# Substitutions in a nanobody against a GIY-YIG nuclease family protein

The target was a GIY-YIG nuclease family protein from the PVC group, possibly one domain of it.

Target sequence: MARVSLSESISASDPRPAAYALLSASRQYIYKGACRNLKERLRDHQAGRCPKTRHRRPLELLHFEYCRDYSEALKMETFLKSGQGRKMLKSLLSE

Starting nanobody, numbered sequentially along the chain: EVQLVESGGGLVQAGDSLRLSCTASGRDLIILRAAWFRQAPGKEREFVSVIRLVLGSTDYADSVRGRFSISADSAKNTVYLQMNSLKPEDTAVYYCAVAQRSSGELRLKPSEVSHWGQGTQVTVSS

Here is the predicted structure of the unmutated complex.
């Protein structure tokens, strides 16, 4: 499955609540987050406005799930940060 | 590899209830969404219901909303479809489906399914 740039992901994304994972170019760092507006949040990461990912750019969108509201996004983020979530995210890298 | 085993189908009369089960097995199994689809004779396979296993969020096709209920038992790796107030129009082969990847949306499309069950026949007579 082909990977897409963060710019392409931003263009294709909706301004909806979501949980997401970003992959660094080195492929050794996966950032997990939740947001109220995925499109805006991805733009923040691309622009270097997010301190935790600023120095790991360029980034790719590895995974995302739109949620009904921010509360659901936070619960999904907790899963992505768990051992099972990390295992799932890493399995996406072997493709 | 993931294997899905469905059970619970059968012949019932209009107004009856059935509960379908789908048990998933396989090593290192992380499933994000599980769903039921159905296919009536001469028709395309259509979405019935989905559950996002982490959150428990659900969605239903309009034709079954209020009558069918999807649930999961993570300890048993099993997803259920409770079908109440069955109608002859519900007659179909019912397929369990799982997705290990997300497209962002809750509702699964057939093209997003990672693994299909073999199906179980549900027949509802008048």

Every structure and effect on binding described here came from computation, not experiment.

## Step 1: p.Ile30Val and p.Ser57Thr

Predicted binding was stronger, and this variant became the incumbent. In CDR1, Ile30 had packed against the target's Lys87 and Met88. Valine kept both and added Phe79 and Gln84, suggesting that the shorter side chain settled better on this helical surface. In CDR2, threonine, like serine, only grazed target Glu72. Binder Gln100 also gained a hydrogen bond to target Ser91.

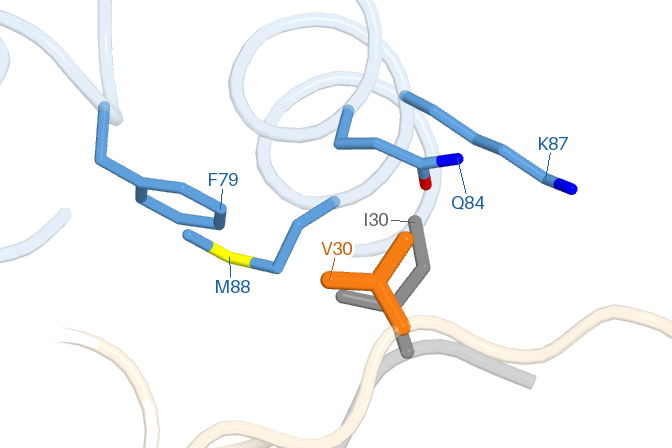
Position 30 (p.Ile30Val) with Phe79, Gln84, Lys87 and Met88, showing the old side chain in gray, the new in orange and target residues in blue. Dashes in these pictures mark polar contacts in a single prediction; some don't hold up in repeat predictions, and the text doesn't count them.

## Step 2: p.Gln100Phe and p.Ser102Tyr

These CDR3 substitutions greatly reduced predicted binding. Phe100 lost glutamine's hydrogen bond to target Ser91 and most of its contact with Met88. Tyr102 lay against target Glu65 but lacked serine's hydrogen bond to the Phe64 backbone. A small hydroxyl probably suited that strand better than a ring.

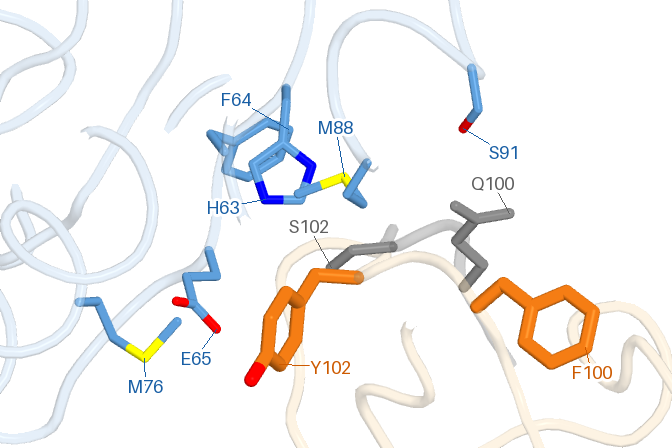
The substitutions p.Gln100Phe and p.Ser102Tyr with target Phe64, Glu65, Met88 and Ser91.

## Step 3: p.Val54Gln and p.Gln100Ser

Predicted binding improved, and both substitutions entered the incumbent. In CDR2, Gln54 kept valine's packing on target Phe79 but left Met76. Ser100 gave up the Ser91 bond and only brushed target Met88 and Leu92. Binder Thr57, however, now hydrogen-bonded to target Glu72, which may have outweighed those losses.

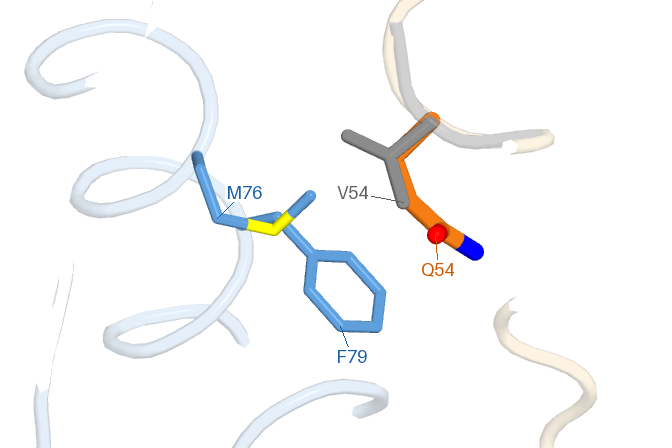
Position 54 (p.Val54Gln) beside target Met76 and Phe79.

## Step 4: p.Gln54Gly and p.Glu105Leu

Predicted binding was far weaker, and the nanobody could not be placed reliably. Glycine removed the side chain that had rested on target Phe79. Leucine removed the CDR3 charge that had paired with target Arg16, a salt bridge that may have been worth keeping despite repulsion from nearby Asp14.

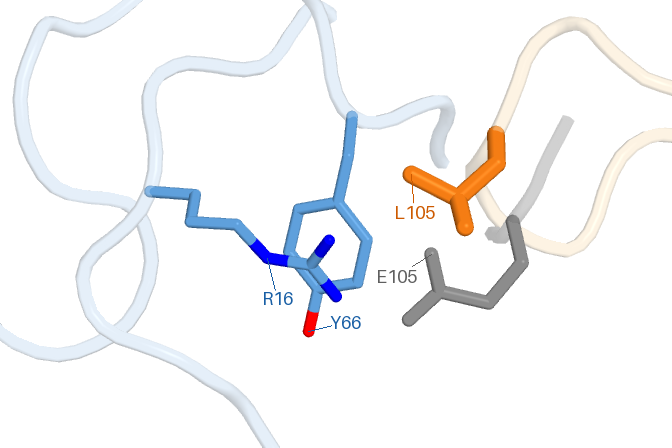
Position 105 (p.Glu105Leu) with target Arg16 and Tyr66.

## Step 5: p.Asp28Asn and p.Arg52Ile

This pair sharply reduced predicted binding. In CDR1, neutral Asn28 lost aspartate's salt bridge to target Lys87. In CDR2, Arg52 had formed a salt bridge with target Glu65, hydrogen-bonded to the Tyr66 backbone and packed on Met76; isoleucine retained only a faint Met76 contact. Binder Arg33 and Ser102 made new bonds to Glu65, apparently without compensating.

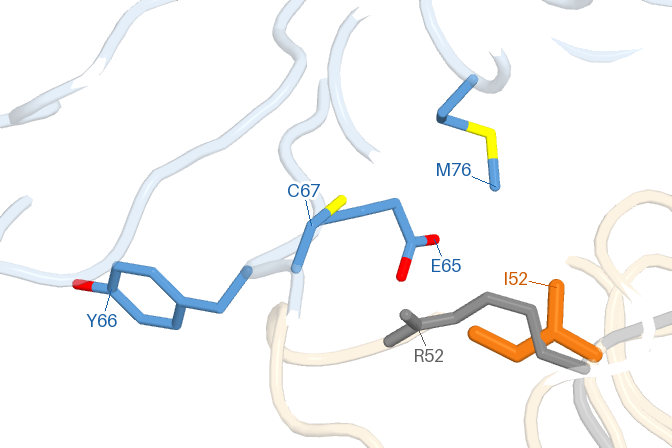
Position 52 (p.Arg52Ile) with target Glu65, Tyr66 and Met76.

## Step 6: p.Asp28Thr and p.Gln54Val

Predicted binding was essentially unchanged, so the incumbent stayed. Thr28 lost the salt bridge to target Lys87. Restoring Val54 recovered packing on target Met76, while binder Thr57 lost its bond to Glu72. The Lys87 bridge thus seemed dispensable, which pointed toward Arg52 as the larger loss in step 5.

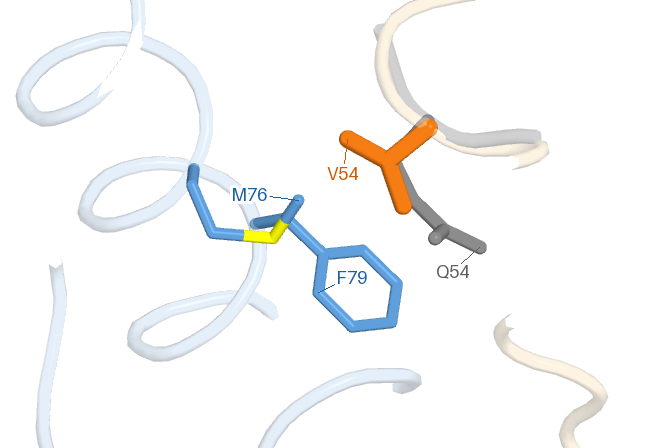
Position 54 (p.Gln54Val) beside target Met76 and Phe79.

## Step 7: p.Leu32Gly and p.Gly104Leu

The variant had much weaker predicted binding and no dependable pose. Glycine deleted CDR1's Leu32 packing against target Phe79 and Met88. In CDR3, Gly104 had bonded backbone to backbone with target Tyr66, a close approach that may have left no room for leucine.

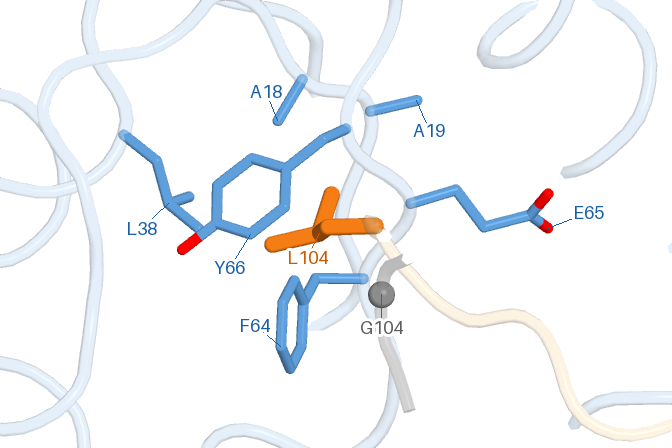
The p.Gly104Leu variant laid onto the incumbent's pose, with target Ala18, Ala19, Leu38 and Phe64 to Tyr66.

## Step 8: p.Leu32Phe and p.Ser100Leu

Predicted binding was heavily reduced. Phe32 kept target Met88 but traded Phe79 for His63, Glu65 and Met76, while binder Val30 lost Phe79 and Lys87. The larger ring may have displaced CDR1. Leu100, like serine, made little contact, and neighboring Arg101 shifted from target Leu92 to Glu95.

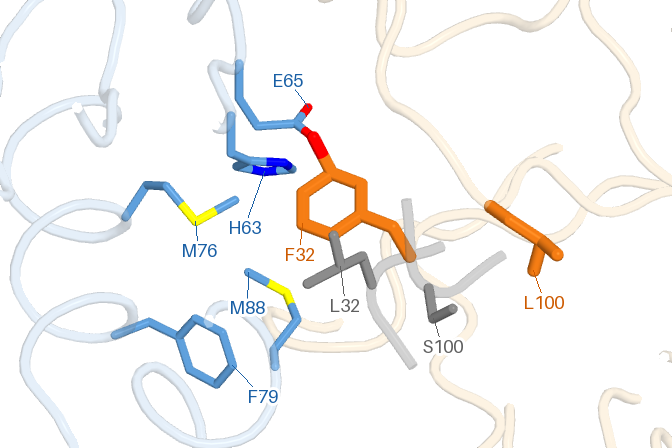
The substitutions p.Leu32Phe and p.Ser100Leu with target His63, Glu65, Met76, Phe79 and Met88.

## Step 9: p.Thr57Val and p.Glu105Arg

Far weaker predicted binding followed, with no trustworthy placement. Valine lacked the hydroxyl with which Thr57 had bonded to target Glu72. Arginine reversed the charge facing target Arg16, plausibly turning attraction into repulsion.

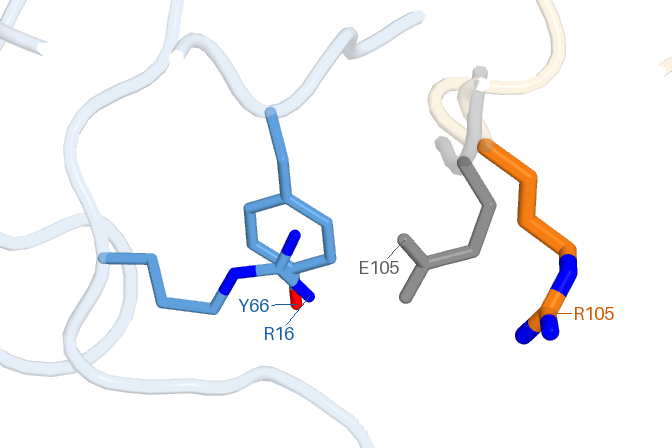
The p.Glu105Arg variant laid onto the incumbent's pose, with target Arg16 and Tyr66.

## Step 10: p.Leu32Ile and p.Thr57Val

Predicted binding was weaker. Ile32 preserved leucine's contacts with target Phe79 and Met88 and added Met76, which binder Arg52 lost. Val57 only skimmed target Arg68 and Glu72. The missing hydrogen bond was a plausible cost, though isoleucine's different branching could also have contributed.

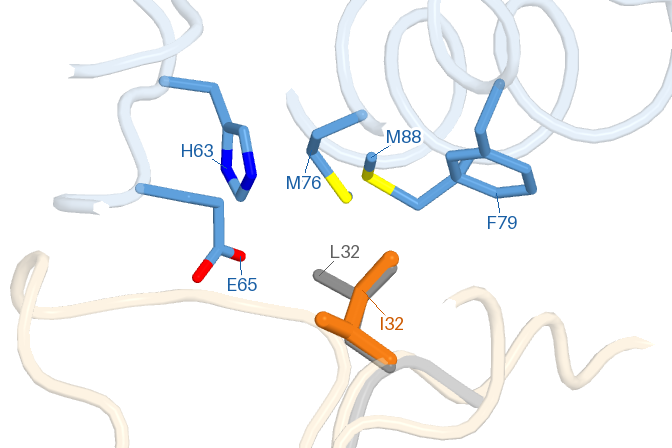
Position 32 (p.Leu32Ile) with target Met76, Phe79 and Met88.

## Step 11: p.Ser100Tyr and p.Arg101Ala

These substitutions reduced predicted binding. Tyr100 found no lasting contact, and Ala101 scarcely reached target Leu92, against which arginine had packed. Arginine's long hydrocarbon stem probably suited that hydrophobic spot. Binder Val30 also lost target Lys87.

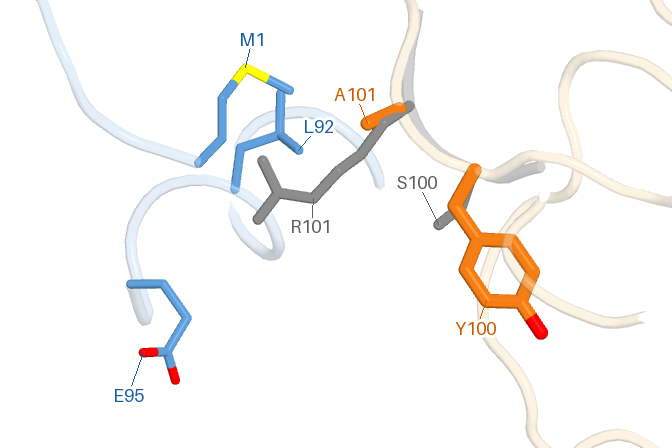
The substitutions p.Ser100Tyr and p.Arg101Ala with target Met1, Leu92 and Glu95.

## Step 12: p.Thr57Trp and p.Ser102His

Predicted binding was greatly reduced, and the pose became uncertain. Both substitutions put rings where small hydroxyl side chains had bonded to the target, Thr57 to Glu72 and Ser102 to the Phe64 backbone. Crowding at either site could have been responsible.

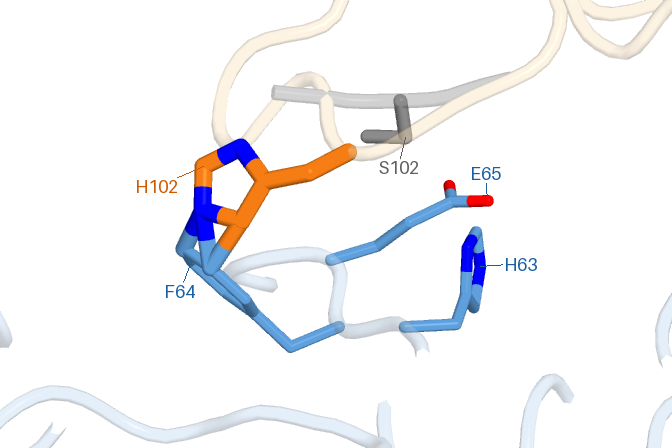
Position 102 (p.Ser102His) with target His63, Phe64 and Glu65.

## Step 13: p.Leu32Phe and p.Thr57Val

This combination left predicted binding much weaker. Phe32 held no steady contact, Val57 lost the bond to target Glu72, and binder Val30 again lost Phe79 and Lys87. The variant differed from step 10's only at position 32, so phenylalanine was less favorable there than isoleucine, probably because of its bulk.

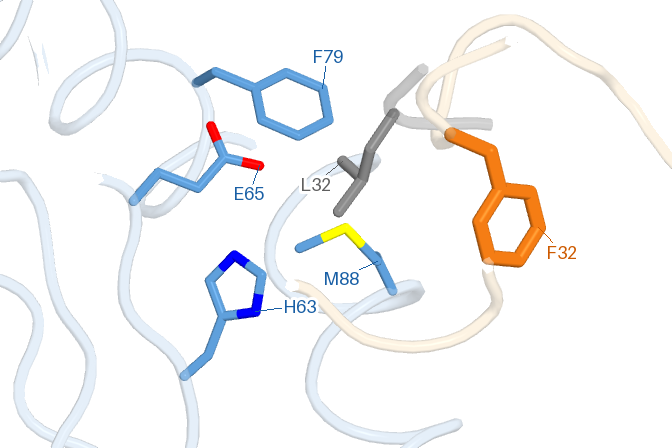
Position 32 (p.Leu32Phe) with target His63, Glu65, Phe79 and Met88.

## Step 14: p.Leu32Thr and p.Arg101Asn

The reduction in predicted binding was large. Smaller, polar Thr32 lost leucine's packing on target Phe79 and Met88. Asn101 still packed on target Leu92, making position 32 the likelier cause, although arginine's charge was also gone.

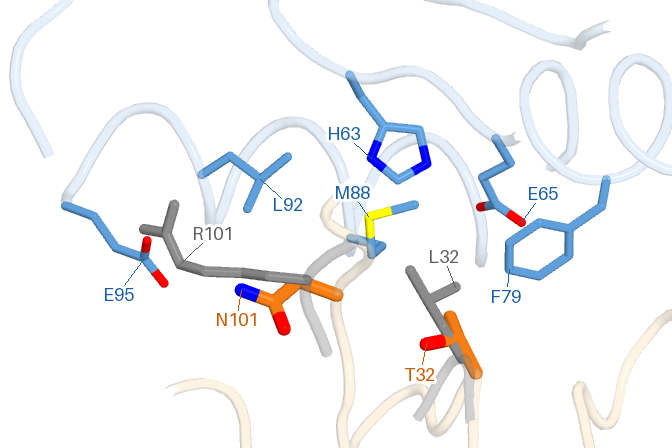
The substitutions p.Leu32Thr and p.Arg101Asn with target Phe79, Met88, Leu92 and Glu95.

## Step 15: p.Leu32Ile and p.Gly104Ser

Predicted binding came out far weaker. Ile32 retained target Phe79 and Met88. Ser104 packed on target Tyr66 and made a backbone hydrogen bond to Arg16, but glycine's backbone pairing with Tyr66 disappeared. Binder Ser102 gained contacts with His63 and Phe64, while Arg101 lost Leu92 and Leu55 lost Met76. Even a small side chain at 104 may have shifted CDR3.

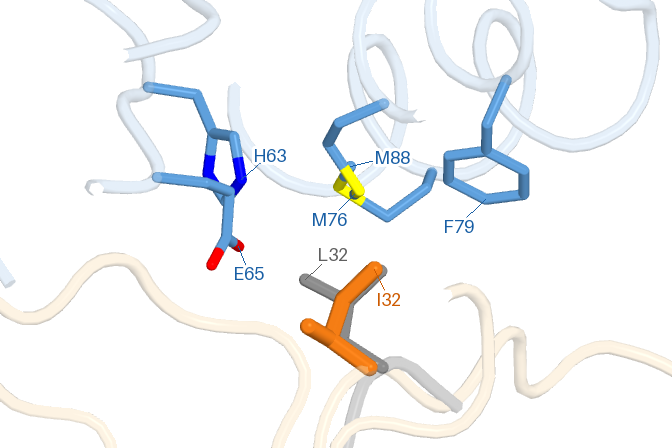
Position 32 (p.Leu32Ile) among target His63, Glu65, Met76, Phe79 and Met88.

## Step 16: p.Asp28Ala and p.Arg101Tyr

With this pair, predicted binding was reduced. Ala28 lost the salt bridge to target Lys87, and Tyr101 made only glancing contact with target Leu92. Given step 6, arginine was the more probable loss; a rigid ring may have followed the helix less well than its flexible chain.

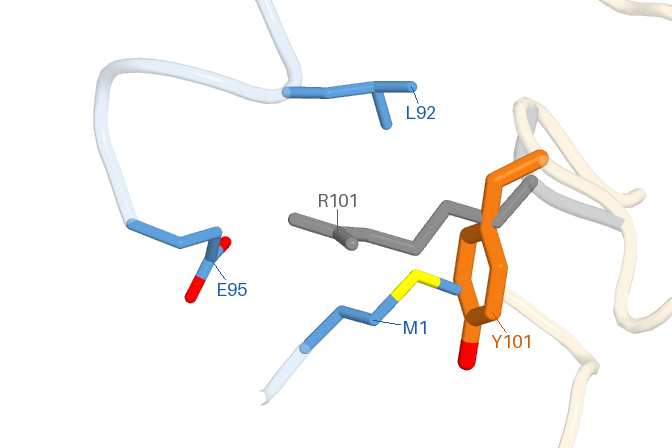
Position 101 (p.Arg101Tyr) with target Met1, Leu92 and Glu95.

## Step 17: p.Leu29Ser and p.Ser103His

Predicted binding was stronger, and the variant replaced the incumbent. Direct contacts did not explain this: CDR1 position 29 had no steady partner before or after, and CDR3 position 103 still only grazed target Phe64. Elsewhere, binder Arg33 gained a salt bridge to target Glu65, and Arg52 gained one to Glu72 while leaving Met76, suggesting an indirect adjustment of the loops.

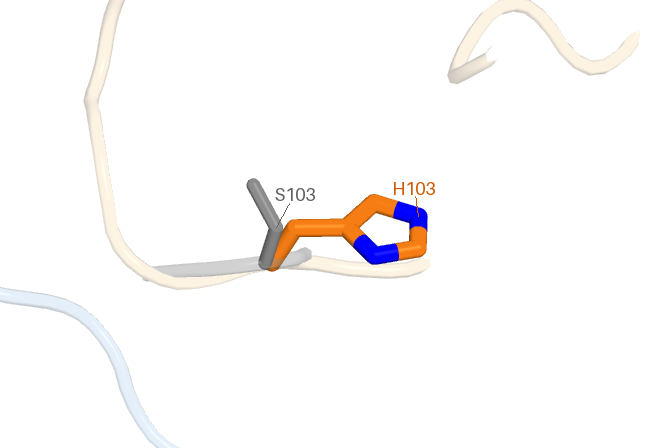
Position 103 (p.Ser103His), with no target residue close enough to be drawn.

## Step 18: p.Arg52Tyr and p.Ser102Asp

Predicted binding was sharply reduced, leaving no convincing pose. Tyrosine could not reproduce Arg52's salt bridges to target Glu65 and Glu72. Aspartate replaced the hydroxyl that had bonded to the target's Phe64 backbone, probably bringing negative charge close to Glu65.

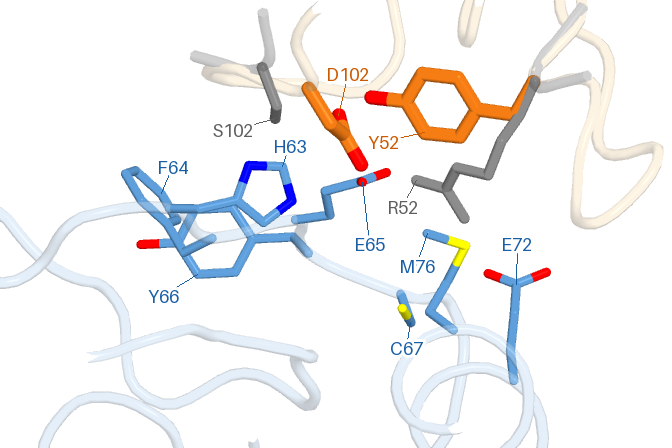
The p.Arg52Tyr and p.Ser102Asp variant laid onto the incumbent's pose, with target Phe64, Glu65, Tyr66 and Glu72.

## Step 19: p.Val30Arg and p.Ser102Asp

Much weaker predicted binding resulted, and no binding mode was well supported. Arginine put a long, positive side chain where valine had nestled among target Phe79, Gln84, Lys87 and Met88, risking crowding and repulsion from Lys87. Asp102, shared with step 18, could also have accounted for the result.

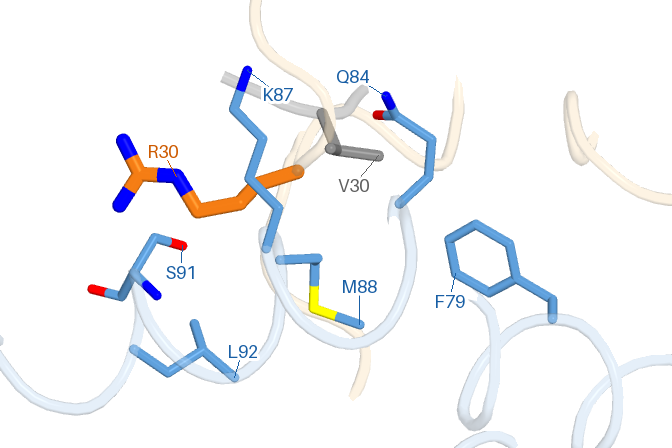
The p.Val30Arg variant laid onto the incumbent's pose, with target Phe79, Gln84, Lys87 and Met88.

## The best design and the target's preferences

The step 17 variant was best overall, with a confidently modelled interface and far stronger predicted binding than the start. It carried p.Leu29Ser, p.Ile30Val, p.Val54Gln, p.Ser57Thr, p.Gln100Ser and p.Ser103His.

Final sequence: EVQLVESGGGLVQAGDSLRLSCTASGRDSVILRAAWFRQAPGKEREFVSVIRLQLGTTDYADSVRGRFSISADSAKNTVYLQMNSLKPEDTAVYYCAVASRSHGELRLKPSEVSHWGQGTQVTVSS

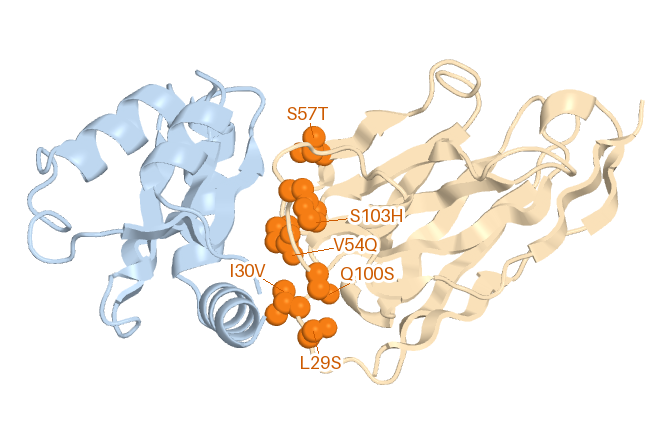
The final complex, with the target in pale blue, the nanobody in pale orange and side chains differing from the start as orange spheres.

Because substitutions came in pairs, preferences at single positions remained mostly inferences. On the target's helices, the predictions favored aliphatic binder residues: Val30 and Leu32 against Phe79 and Met88, supported by Gln54 on Phe79 and the never-varied Leu55 along Glu72, Lys75 and Met76. Along the target's strand, they favored small residues, with Ser102 bonding to the Phe64 backbone and Gly104 pairing with Tyr66.

They also favored complementary charges and polar groups: binder Arg33 and Arg52 at target Glu65, Arg52 and Thr57 at Glu72, Arg101 lying on Leu92 and pairing with Glu95, and Glu105 facing Arg16. The salt bridge from binder Asp28 appeared optional, and the final model showed a backbone hydrogen bond to Lys87 instead.

The changes to avoid, on these predictions, were an aromatic, polar or absent side chain at binder position 32, large side chains at 100, rings or negative charge at 102, any side chain at 104, and removal of the hydroxyl at 57 or the charges at 52, 101 and 105.